# Antibody Fv mutations at the surface of a Canibacter metal transporter

Target sequence: MTSTSPAGAQPSDNELLQQLEAELLQITNIDRVVRVTLFHIDGETLVVGAKVSLPAELEMRQVSAALTVAERRINRLLPAAKHIFVTPDVYFDDTLTASTSTIVTLSYD

Starting Fv: VH: EVQLQQSGPELVKPGASVKISCKASGYSSNIKFIHWVKQSHGKSLEWVGYTFTTSGHAGYNQKFKSKATLTLDNSSRTAYMELRSLTSEDSAVYYCVRRLKSFSHDNKLYWGQGTTLTVSS VL: DIKMTQSPSSMYASLGERVTITCKASQGNFGQASWFQQKPGKSPKTLIYRSEKLADGVPSRFSGSGSGQDYSLTISSLEYEDMGIYYCLQLFVIPFTFGAGTKLELK

Predicted structure:
Amino acid sequence: MTSTSPAGAQPSDNELLQQLEAELLQITNIDRVVRVTLFHIDGETLVVGAKVSLPAELEMRQVSAALTVAERRINRLLPAAKHIFVTPDVYFDDTLTASTSTIVTLSYD
Amino acid sequence: EVQLQQSGPELVKPGASVKISCKASGYSSNIKFIHWVKQSHGKSLEWVGYTFTTSGHAGYNQKFKSKATLTLDNSSRTAYMELRSLTSEDSAVYYCVRRLKSFSHDNKLYWGQGTTLTVSS
Amino acid sequence: DIKMTQSPSSMYASLGERVTITCKASQGNFGQASWFQQKPGKSPKTLIYRSEKLADGVPSRFSGSGSGQDYSLTISSLEYEDMGIYYCLQLFVIPFTFGAGTKLELK
Repeated sequence: MTSTSPAGAQPSDNELLQQLEAELLQITNIDRVVRVTLFHIDGETLVVGAKVSLPAELEMRQVSAALTVAERRINRLLPAAKHIFVTPDVYFDDTLTASTSTIVTLSYD
Repeated sequence: EVQLQQSGPELVKPGASVKISCKASGYSSNIKFIHWVKQSHGKSLEWVGYTFTTSGHAGYNQKFKSKATLTLDNSSRTAYMELRSLTSEDSAVYYCVRRLKSFSHDNKLYWGQGTTLTVSS
Repeated sequence: DIKMTQSPSSMYASLGERVTITCKASQGNFGQASWFQQKPGKSPKTLIYRSEKLADGVPSRFSGSGSGQDYSLTISSLEYEDMGIYYCLQLFVIPFTFGAGTKLELK
């Protein structure tokens, strides 16, 4: 892991991303953090995008609850974030014979 | 399977600190989290916090934030919980707990054998 | 924090009897309840995870069910070795929270 920030007491973006990964994975129905992107806009606005995987068999209500908790966890860790977007993905378990046919990943930088 | 080995029982005086260890062994390069749980005599269990093994980041139950420090030694695959400014209320059995976190089959808990802490004058 | 209200706090049951222990969450935890057994002086042993899945090495007489806020653990035919204290636990979000326990005694 590399440090990219000379800021003494402040975590680097890489350290912050690892903290966010840990917090999101604590949410049980979230099985994987696909990516977290921190968008620093004009040096003043922070926007957070997170893509997370959940099991395909969850009900929409379960997905909604997990994403809501994820948003709240991100906001607690990053109170300066102006906008937080948490996007679900379907997780495909490649250690078993899977019946799920498609996993769609949206590419962002 | 996965084995968690905790350090032995501790008898300490009020005001002291103690450091309890939890070593993960057996099959797992996949351990992501080591959790800690307090069980006071005759009382329910309380979650203390976790260590994220990828980075050593620790998260805490607010109740324990001023009492406990959770750390990780990557080279020995050993997690530690330090409890400071001990009082009789800290007397309990402390468990380290590993949660299996893998696709669709995760959330099983694996409990350590427990470490009994006795704080007495 | 999600509160787990477990009942009964204790119960007596005869060998071969069907036993059910319940746990109610203060808010939905979406099938993320676990059940464990603890015998005196021993560490907990996980019985059920994800509300209904049987942990390795646990006898098939144990089963779990529930979603939303209401969860149960059932022993279909009580055996002598099933005596002990049973706890439910929500594993949906931290802080993880535990029921107060159910002491199961033979009689």

The target was a divalent metal cation (Fe/Co/Zn/Cd) transporter from Canibacter, possibly a single domain of it. The site comprised a helical stretch from Gln18 to Gln26, the Ile27 to Ile30 loop leading to the strand residue Asp31, and a second helix bearing Val69, Arg72, Arg73 and Arg76. The loop residues Pro55 and Tyr91 completed it.

All structures and outcomes were computed, and none was measured in an experiment. Numbering is sequential along each chain. Binder residues are marked heavy or light, and unmarked residues belong to the target. Each trial was built on, and compared with, the best design so far.

## CDR-H3 and the light-chain loops

In trial 1, heavy S104G + light Q32D was predicted to stabilize the complex, and both mutations were kept. Heavy Ser104 had made no persistent contact, whereas the glycine formed a backbone hydrogen bond to Asp31, perhaps because it allows the loop more conformations. Light Asp32 rested against Thr28, as the glutamine had, and added a hydrogen bond to it. Either mutation could have supplied the gain.

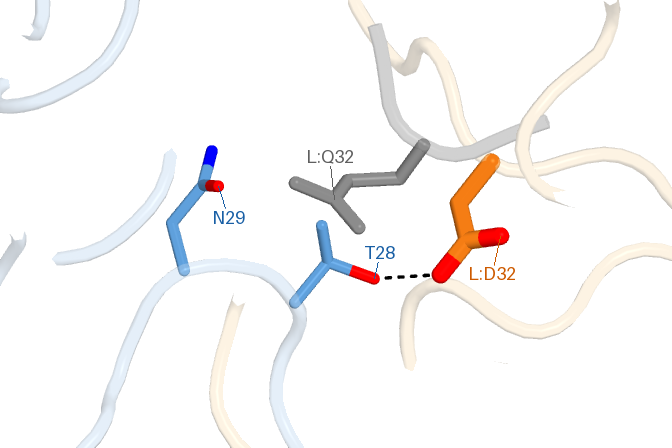
Light Q32D beside target Thr28 and Asn29, with the old side chain in gray, the new one in orange and target residues in blue. Throughout, dashed lines are the polar contacts of just the one model drawn; a bond that most other predictions lack is treated as absent in the text.

Trial 2 introduced heavy R99E + light V93L and was far less likely to bind, by the model. Heavy Arg99 had hydrogen-bonded to the backbone of Gln26, and light Val93 had lain against Val69 and Arg73. The variant could not be placed reliably, so its contacts were unknown. Glutamate cannot replace arginine as a hydrogen-bond donor, and its negative charge may have been poorly suited to this spot.

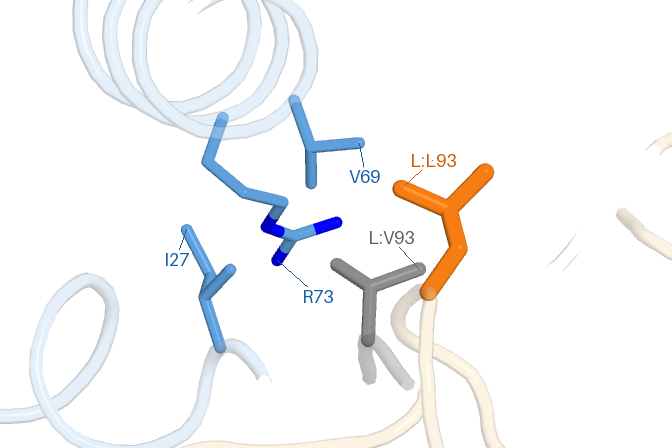
Light V93L, overlaid on the earlier design's pose, near target Ile27, Val69 and Arg73.

Light I94K + F96A, in trial 3, was far inferior by the score and yielded no dependable binding geometry. Light Ile94 had touched Arg73 and bonded to it through its backbone, while light Phe96 had only grazed Gln26. A lysine beside Arg73 may have been repelled, and removing the aromatic ring may have left a gap.

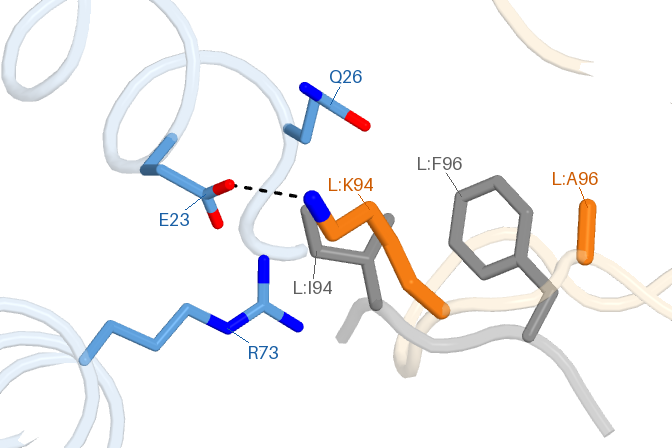
Light I94K + F96A with target Glu23, Gln26 and Arg73.

## CDR-H2 and the loops facing the helices

Trial 4 combined heavy T54Q + H57V with light F92S + V93L and was superior by the score, becoming the best design so far. Heavy Gln54 brushed Leu25, where threonine had lacked a steady partner, and heavy Val57 settled against Gln19, which histidine had scarcely reached. Light Ser92 gave up the phenylalanine's contacts with Thr28, Ala65 and Val69 for a backbone hydrogen bond to Arg73. Light Leu93 met Arg72 instead of Val69 and Arg73.

The pose shifted as well. Heavy Arg99 gained a hydrogen bond to Gln26 but approached the like-charged Arg73, and heavy Asp106 bonded to the Asn29 backbone. The backbone bonds from heavy Gly104 to Asp31 and from light Leu91 to Thr28 were lost. The benefit may therefore have come from the rearrangement as a whole.

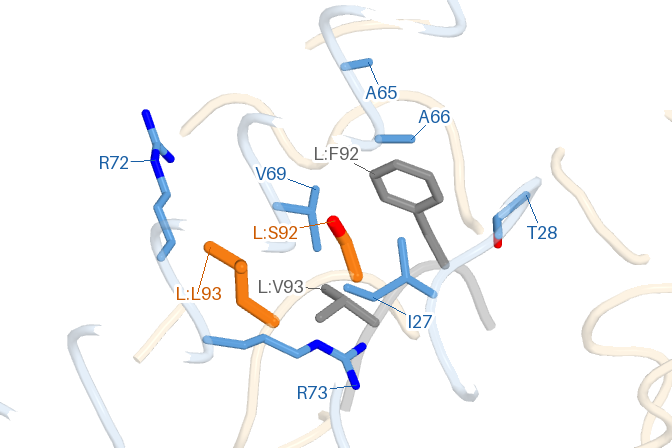
Light F92S + V93L among target Thr28, Ala65, Val69, Arg72 and Arg73.

In trial 5, heavy F33I + Q54V + A58S + N107L was predicted to destabilize the complex severely. No reliable structure emerged. Heavy Phe33 had covered Ala22, Leu25 and Gln26, and heavy Asn107 had made a hydrogen bond to Thr28 that a leucine side chain cannot form. These were likelier sources of the loss than heavy positions 54 and 58, which had made only glancing contact.

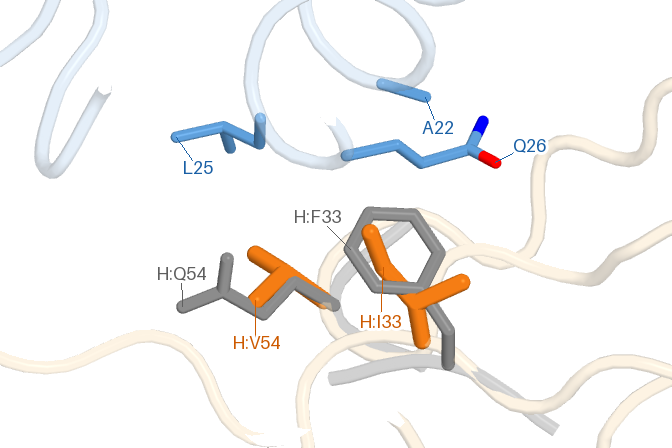
Heavy F33I + Q54V near target Ala22, Leu25 and Gln26.

Heavy Y50M + V57E left the trial 6 variant much less likely to bind, by the model, and its placement was uncertain. Heavy Tyr50 had lain across Ala22, Glu23 and Gln26 and hydrogen-bonded to Glu23; methionine has neither its ring nor its hydroxyl. Replacing the valine against Gln19 also put a negative charge near an already acidic helix, which may have added to the cost.

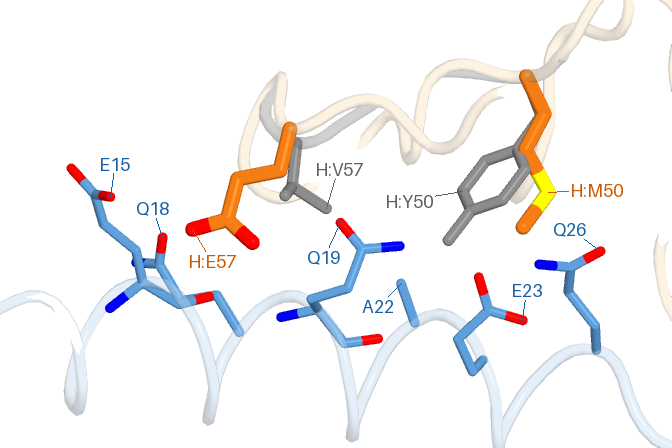
Heavy Y50M + V57E, overlaid on the earlier design's pose, along target Gln19, Ala22, Glu23 and Gln26.

Trial 7, heavy F52I + R99Y + N107M + light S92G, was markedly inferior by the score. The original residues had supplied aromatic contact with Ala22 and Leu25 (heavy Phe52) and hydrogen bonds to Gln26 (heavy Arg99), Thr28 (heavy Asn107) and Arg73 (the light Ser92 backbone). With so much altered and no trustworthy pose, the loss could not be assigned to one mutation.

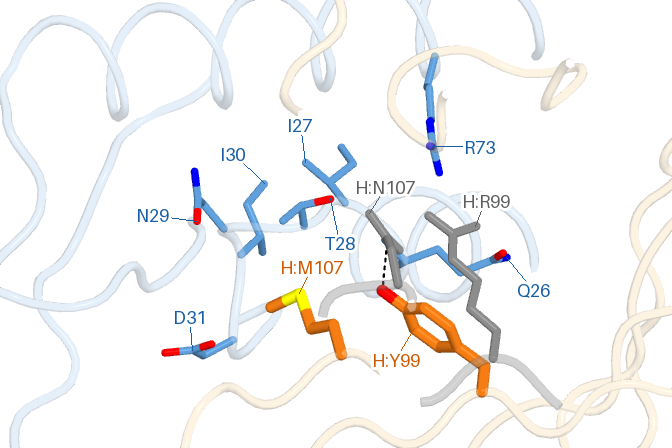
Heavy R99Y + N107M beside target Gln26 to Asp31 and Arg73.

The single mutation light F30Y, in trial 8, was predicted to destabilize the complex. Tyrosine kept the phenylalanine's contacts with Ala65, Thr68 and Val69 but not Arg72, and heavy Arg99 lost a hydrogen bond to Gln26. The added hydroxyl found no bonding partner on the target and may have nudged the fit.

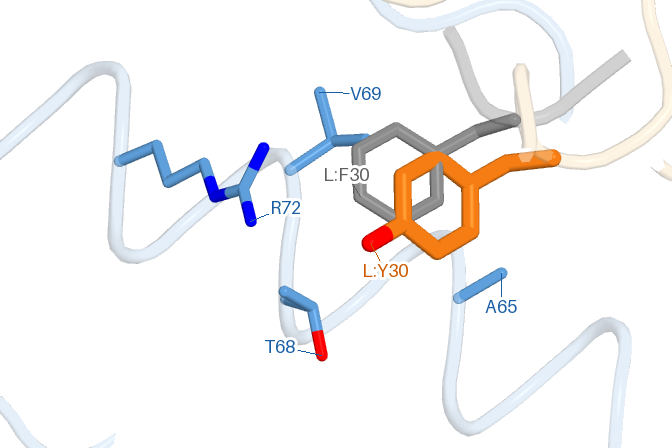
Light F30Y against target Ala65, Thr68, Val69 and Arg72.

Trial 9 tested heavy Y50G + Q54I + V57I + light L93D, which the model found far less likely to bind and could not position with confidence. Glycine removed the side chain with which heavy Tyr50 had engaged Ala22, Glu23 and Gln26. The other mutations altered contacts with Leu25, Gln19 and Arg72. Together with trial 6, this suggested that the tyrosine mattered, although it was never changed alone.

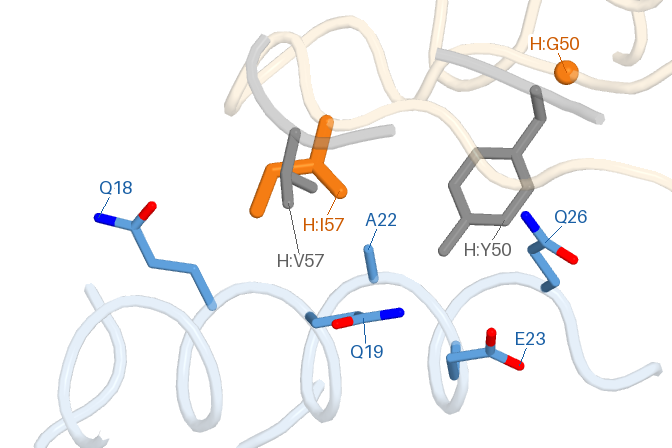
Heavy Y50G + V57I with target Gln18, Gln19, Ala22, Glu23 and Gln26.

In trial 10, heavy F33M + F52Y + R99F + light D32E was about level by the score and was not kept. Heavy Met33 lost the contact with Leu25, and heavy Phe99 merely grazed Gln26, lacking the arginine's hydrogen bonds but also its charge near Arg73. In exchange, heavy Tyr52 bonded to Glu21, light Glu32 added a bond to the Thr28 backbone, and heavy His35 and heavy Asn107 bonded to Gln26. Gains and losses apparently cancelled.

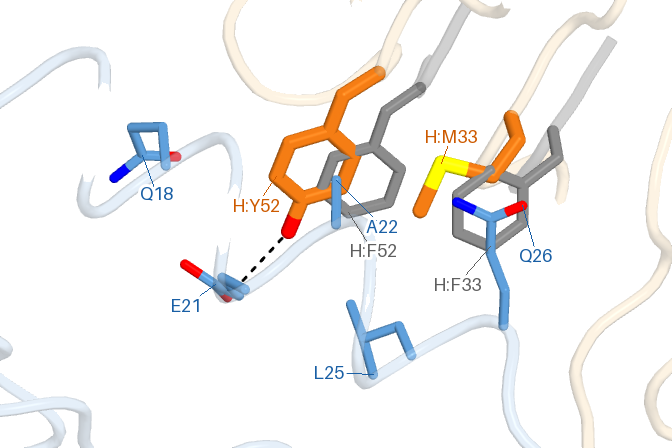
Heavy F33M + F52Y near target Glu21, Ala22, Leu25 and Gln26.

## CDR-H3 and the Leu25 to Asp31 segment

Heavy F103R, in trial 11, made the design more likely to bind, by the model, and was carried forward. The phenylalanine had hardly reached Asp31, whereas arginine formed a salt bridge with it and lay against Pro55. Light Ile94 also gained contact with Arg76. A long, positively charged side chain appeared to suit this acidic position better than a nonpolar ring.

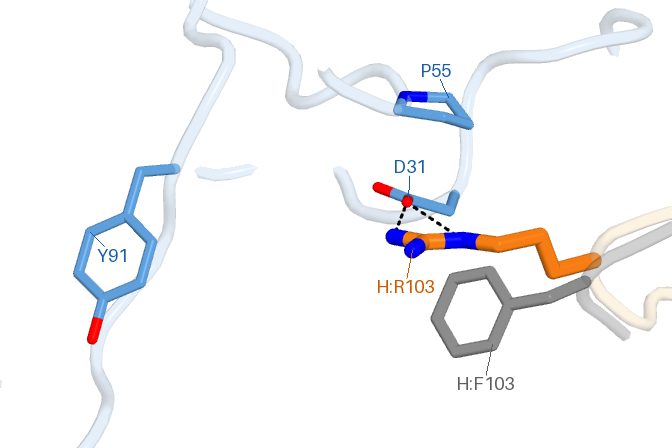
Heavy F103R with target Asp31, Pro55 and Tyr91.

Trial 12 paired heavy F52Y + K101L with light D32E + L93F and was far inferior by the score. Heavy Lys101 had hydrogen-bonded to the backbone of Leu25, Ile27 and Ile30, presumably through its ammonium group; leucine only touched Gln26. Hydrogen bonds from heavy Ala58 to Gln19 and from heavy Asp106 to Asn29 also disappeared. The other mutated residues kept their contacts, making loss of the lysine the probable, though unproven, cause.

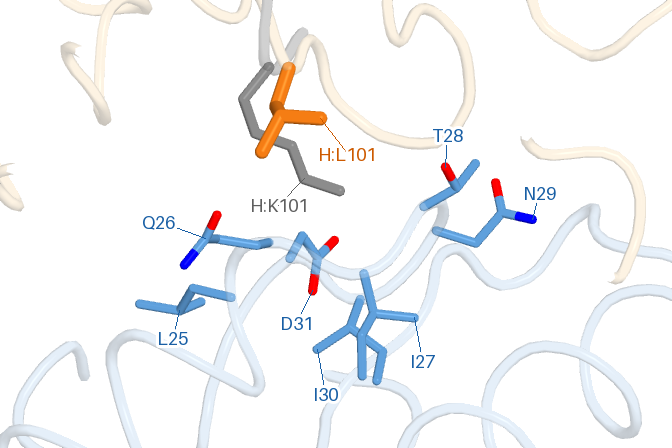
Heavy K101L beside the target segment from Leu25 to Asp31.

With heavy R99N + D106P + light S92V + I94T, trial 13 left predicted stability essentially unchanged and was set aside. Heavy Asn99 lost the bonds to Gln26 along with the charge near Arg73. Heavy Pro106 stayed on Thr28, but neither it nor light Arg50 bonded to Asn29, and heavy Arg103 left Pro55. Light Thr94 retained the backbone bond to Arg76, while light Val92 added contact with Val69, possibly offsetting some losses.

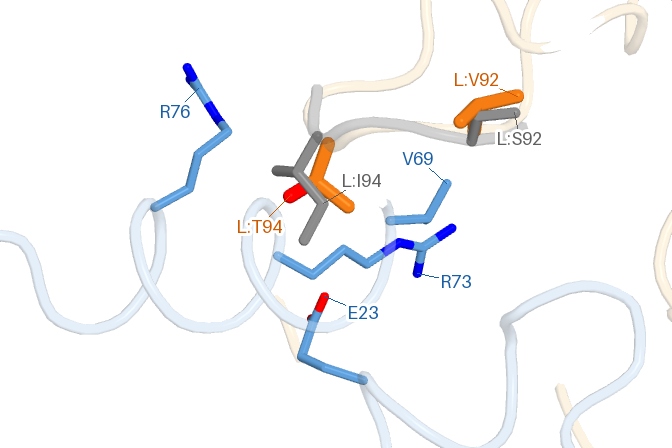
Light S92V + I94T near target Glu23, Val69, Arg73 and Arg76.

In trial 14, heavy K101Y alone was predicted to destabilize the complex greatly. Tyrosine bonded to the side chain and backbone of Asp31 but abandoned the backbone of Leu25, Ile27 and Ile30. Heavy Ala58, heavy Arg99 and heavy Asp106 lost contacts too. A compact charged tip can serve several carbonyl oxygens at once, and the tyrosine's new bonds seemed a poor substitute.

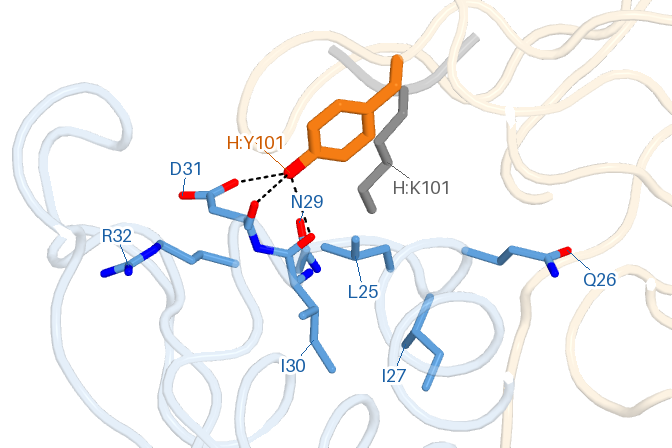
Heavy K101Y with target Leu25, Ile27, Ile30 and Asp31.

## CDR-L3 and CDR-H3 around Gln26

Light I94T + F96Y, in trial 15, was superior by the score and became the best design so far. Light Tyr96 preserved the ring's contact with Arg73 and added hydrogen bonds to Gln26 and Arg73. Light Thr94 kept the backbone bond to Arg76 but lost the isoleucine's packing there. The tyrosine hydroxyl, here supplied with polar partners, was a plausible source of the gain, but the mutations were not separated.

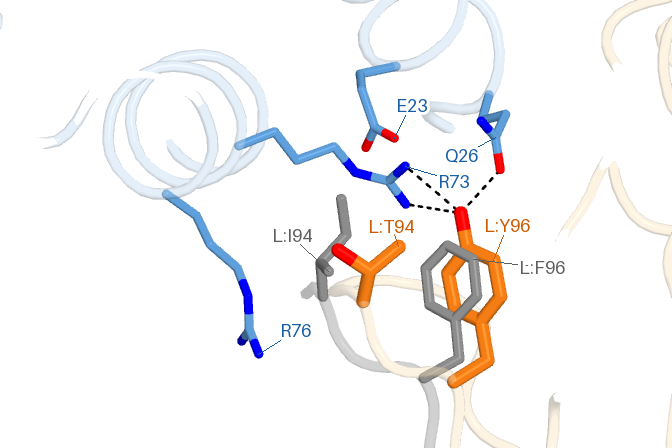
Light I94T + F96Y beside target Glu23, Gln26, Arg73 and Arg76.

Trial 16 isolated heavy D106P, which was less likely to bind, by the model. Proline remained against Thr28 but could not reproduce the aspartate's hydrogen bond to the Asn29 backbone, and heavy Arg103 again parted from Pro55. The accompanying mutations in trial 13 may have masked this cost.

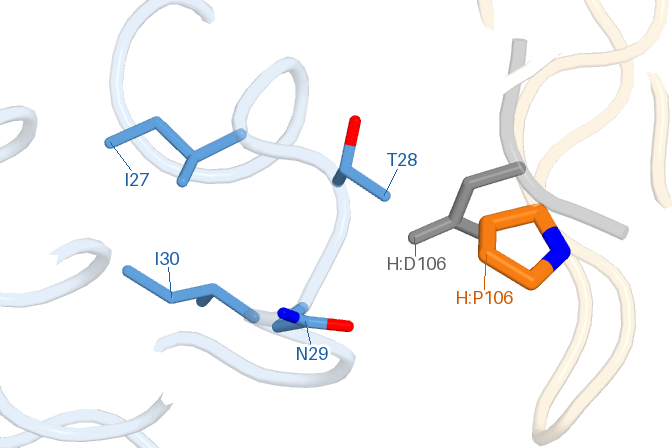
Heavy D106P at the target loop from Ile27 to Ile30.

Heavy S102I, in trial 17, made no appreciable difference to the score and was not adopted. Neither serine nor isoleucine held a lasting contact with the target, which probably explained the tolerance. Heavy Ser55 lost its contact with Gln18 without evident penalty.

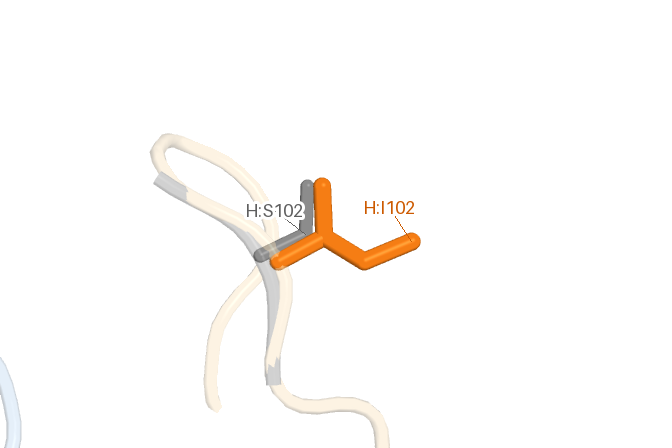
Heavy S102I, with no target residue close enough to be drawn.

In trial 18, heavy F52W + K101Y was inferior by the score. Tryptophan covered Glu21, Ala22 and Leu25 just as phenylalanine had, while heavy Tyr101 traded the lysine's backbone bonds for simple contact with Asp31. Light Thr94 gained a hydrogen bond to Glu23, but heavy Arg99 lost one to Gln26, and contacts with Gln18 and Pro55 were lost. The contacts did not explain why the drop was smaller than in trial 14.

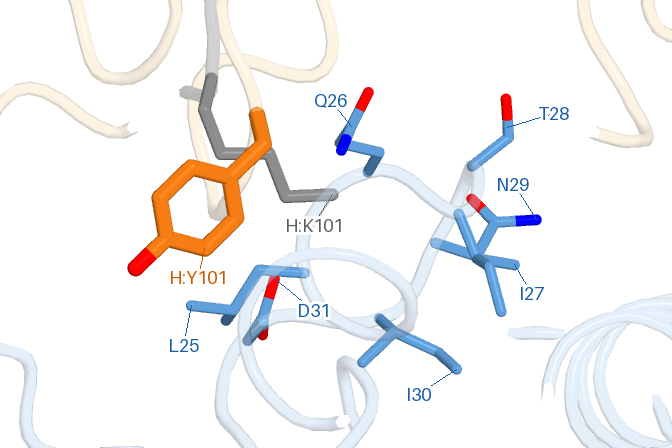
Heavy K101Y alongside target Leu25 to Asp31.

## The interface as a whole

The best design overall came from trial 15. It carried heavy T54Q + H57V + F103R + S104G and light Q32D + F92S + V93L + I94T + F96Y. By the model it was far more likely to bind than the starting Fv, and its interface was predicted with confidence.

Final Fv: VH: EVQLQQSGPELVKPGASVKISCKASGYSSNIKFIHWVKQSHGKSLEWVGYTFTQSGVAGYNQKFKSKATLTLDNSSRTAYMELRSLTSEDSAVYYCVRRLKSRGHDNKLYWGQGTTLTVSS VL: DIKMTQSPSSMYASLGERVTITCKASQGNFGDASWFQQKPGKSPKTLIYRSEKLADGVPSRFSGSGSGQDYSLTISSLEYEDMGIYYCLQLSLTPYTFGAGTKLELK

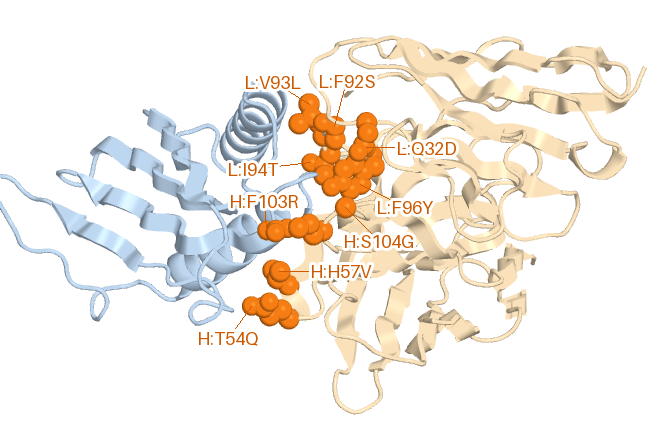
The final complex, with the target in pale blue, the binder in pale orange and side chains that differ from the start as orange spheres.

Along the target's loop, the predictions favored polar side chains with specific partners. Single mutations gave the clearest support to lysine at heavy 101 for the backbone of Leu25, Ile27 and Ile30, arginine at heavy 103 for Asp31, and aspartate at heavy 106 for the Asn29 backbone. Heavy Asn107 and light Asp32 supplied hydrogen bonds to Thr28.

On the helices, where the evidence came mostly from combined mutations, the favored design placed aromatic rings at heavy 33, 50 and 52 around Ala22, with heavy Tyr50 bonding to Glu23. Light Tyr96 bridged Gln26 and Arg73, light Leu93 met Arg72, and the CDR-L3 backbone bonded to Arg73 and Arg76. Heavy Arg99 engaged Gln26 but was replaceable in some combinations, and heavy 102 tolerated isoleucine.

The predictions argued against tyrosine or leucine at heavy 101, proline at heavy 106 and tyrosine at light 30. With less certainty, they also disfavored removing heavy Tyr50, heavy Asn107 or the ring at light 96, and placing glutamate at heavy 57 or 99 or lysine at light 94.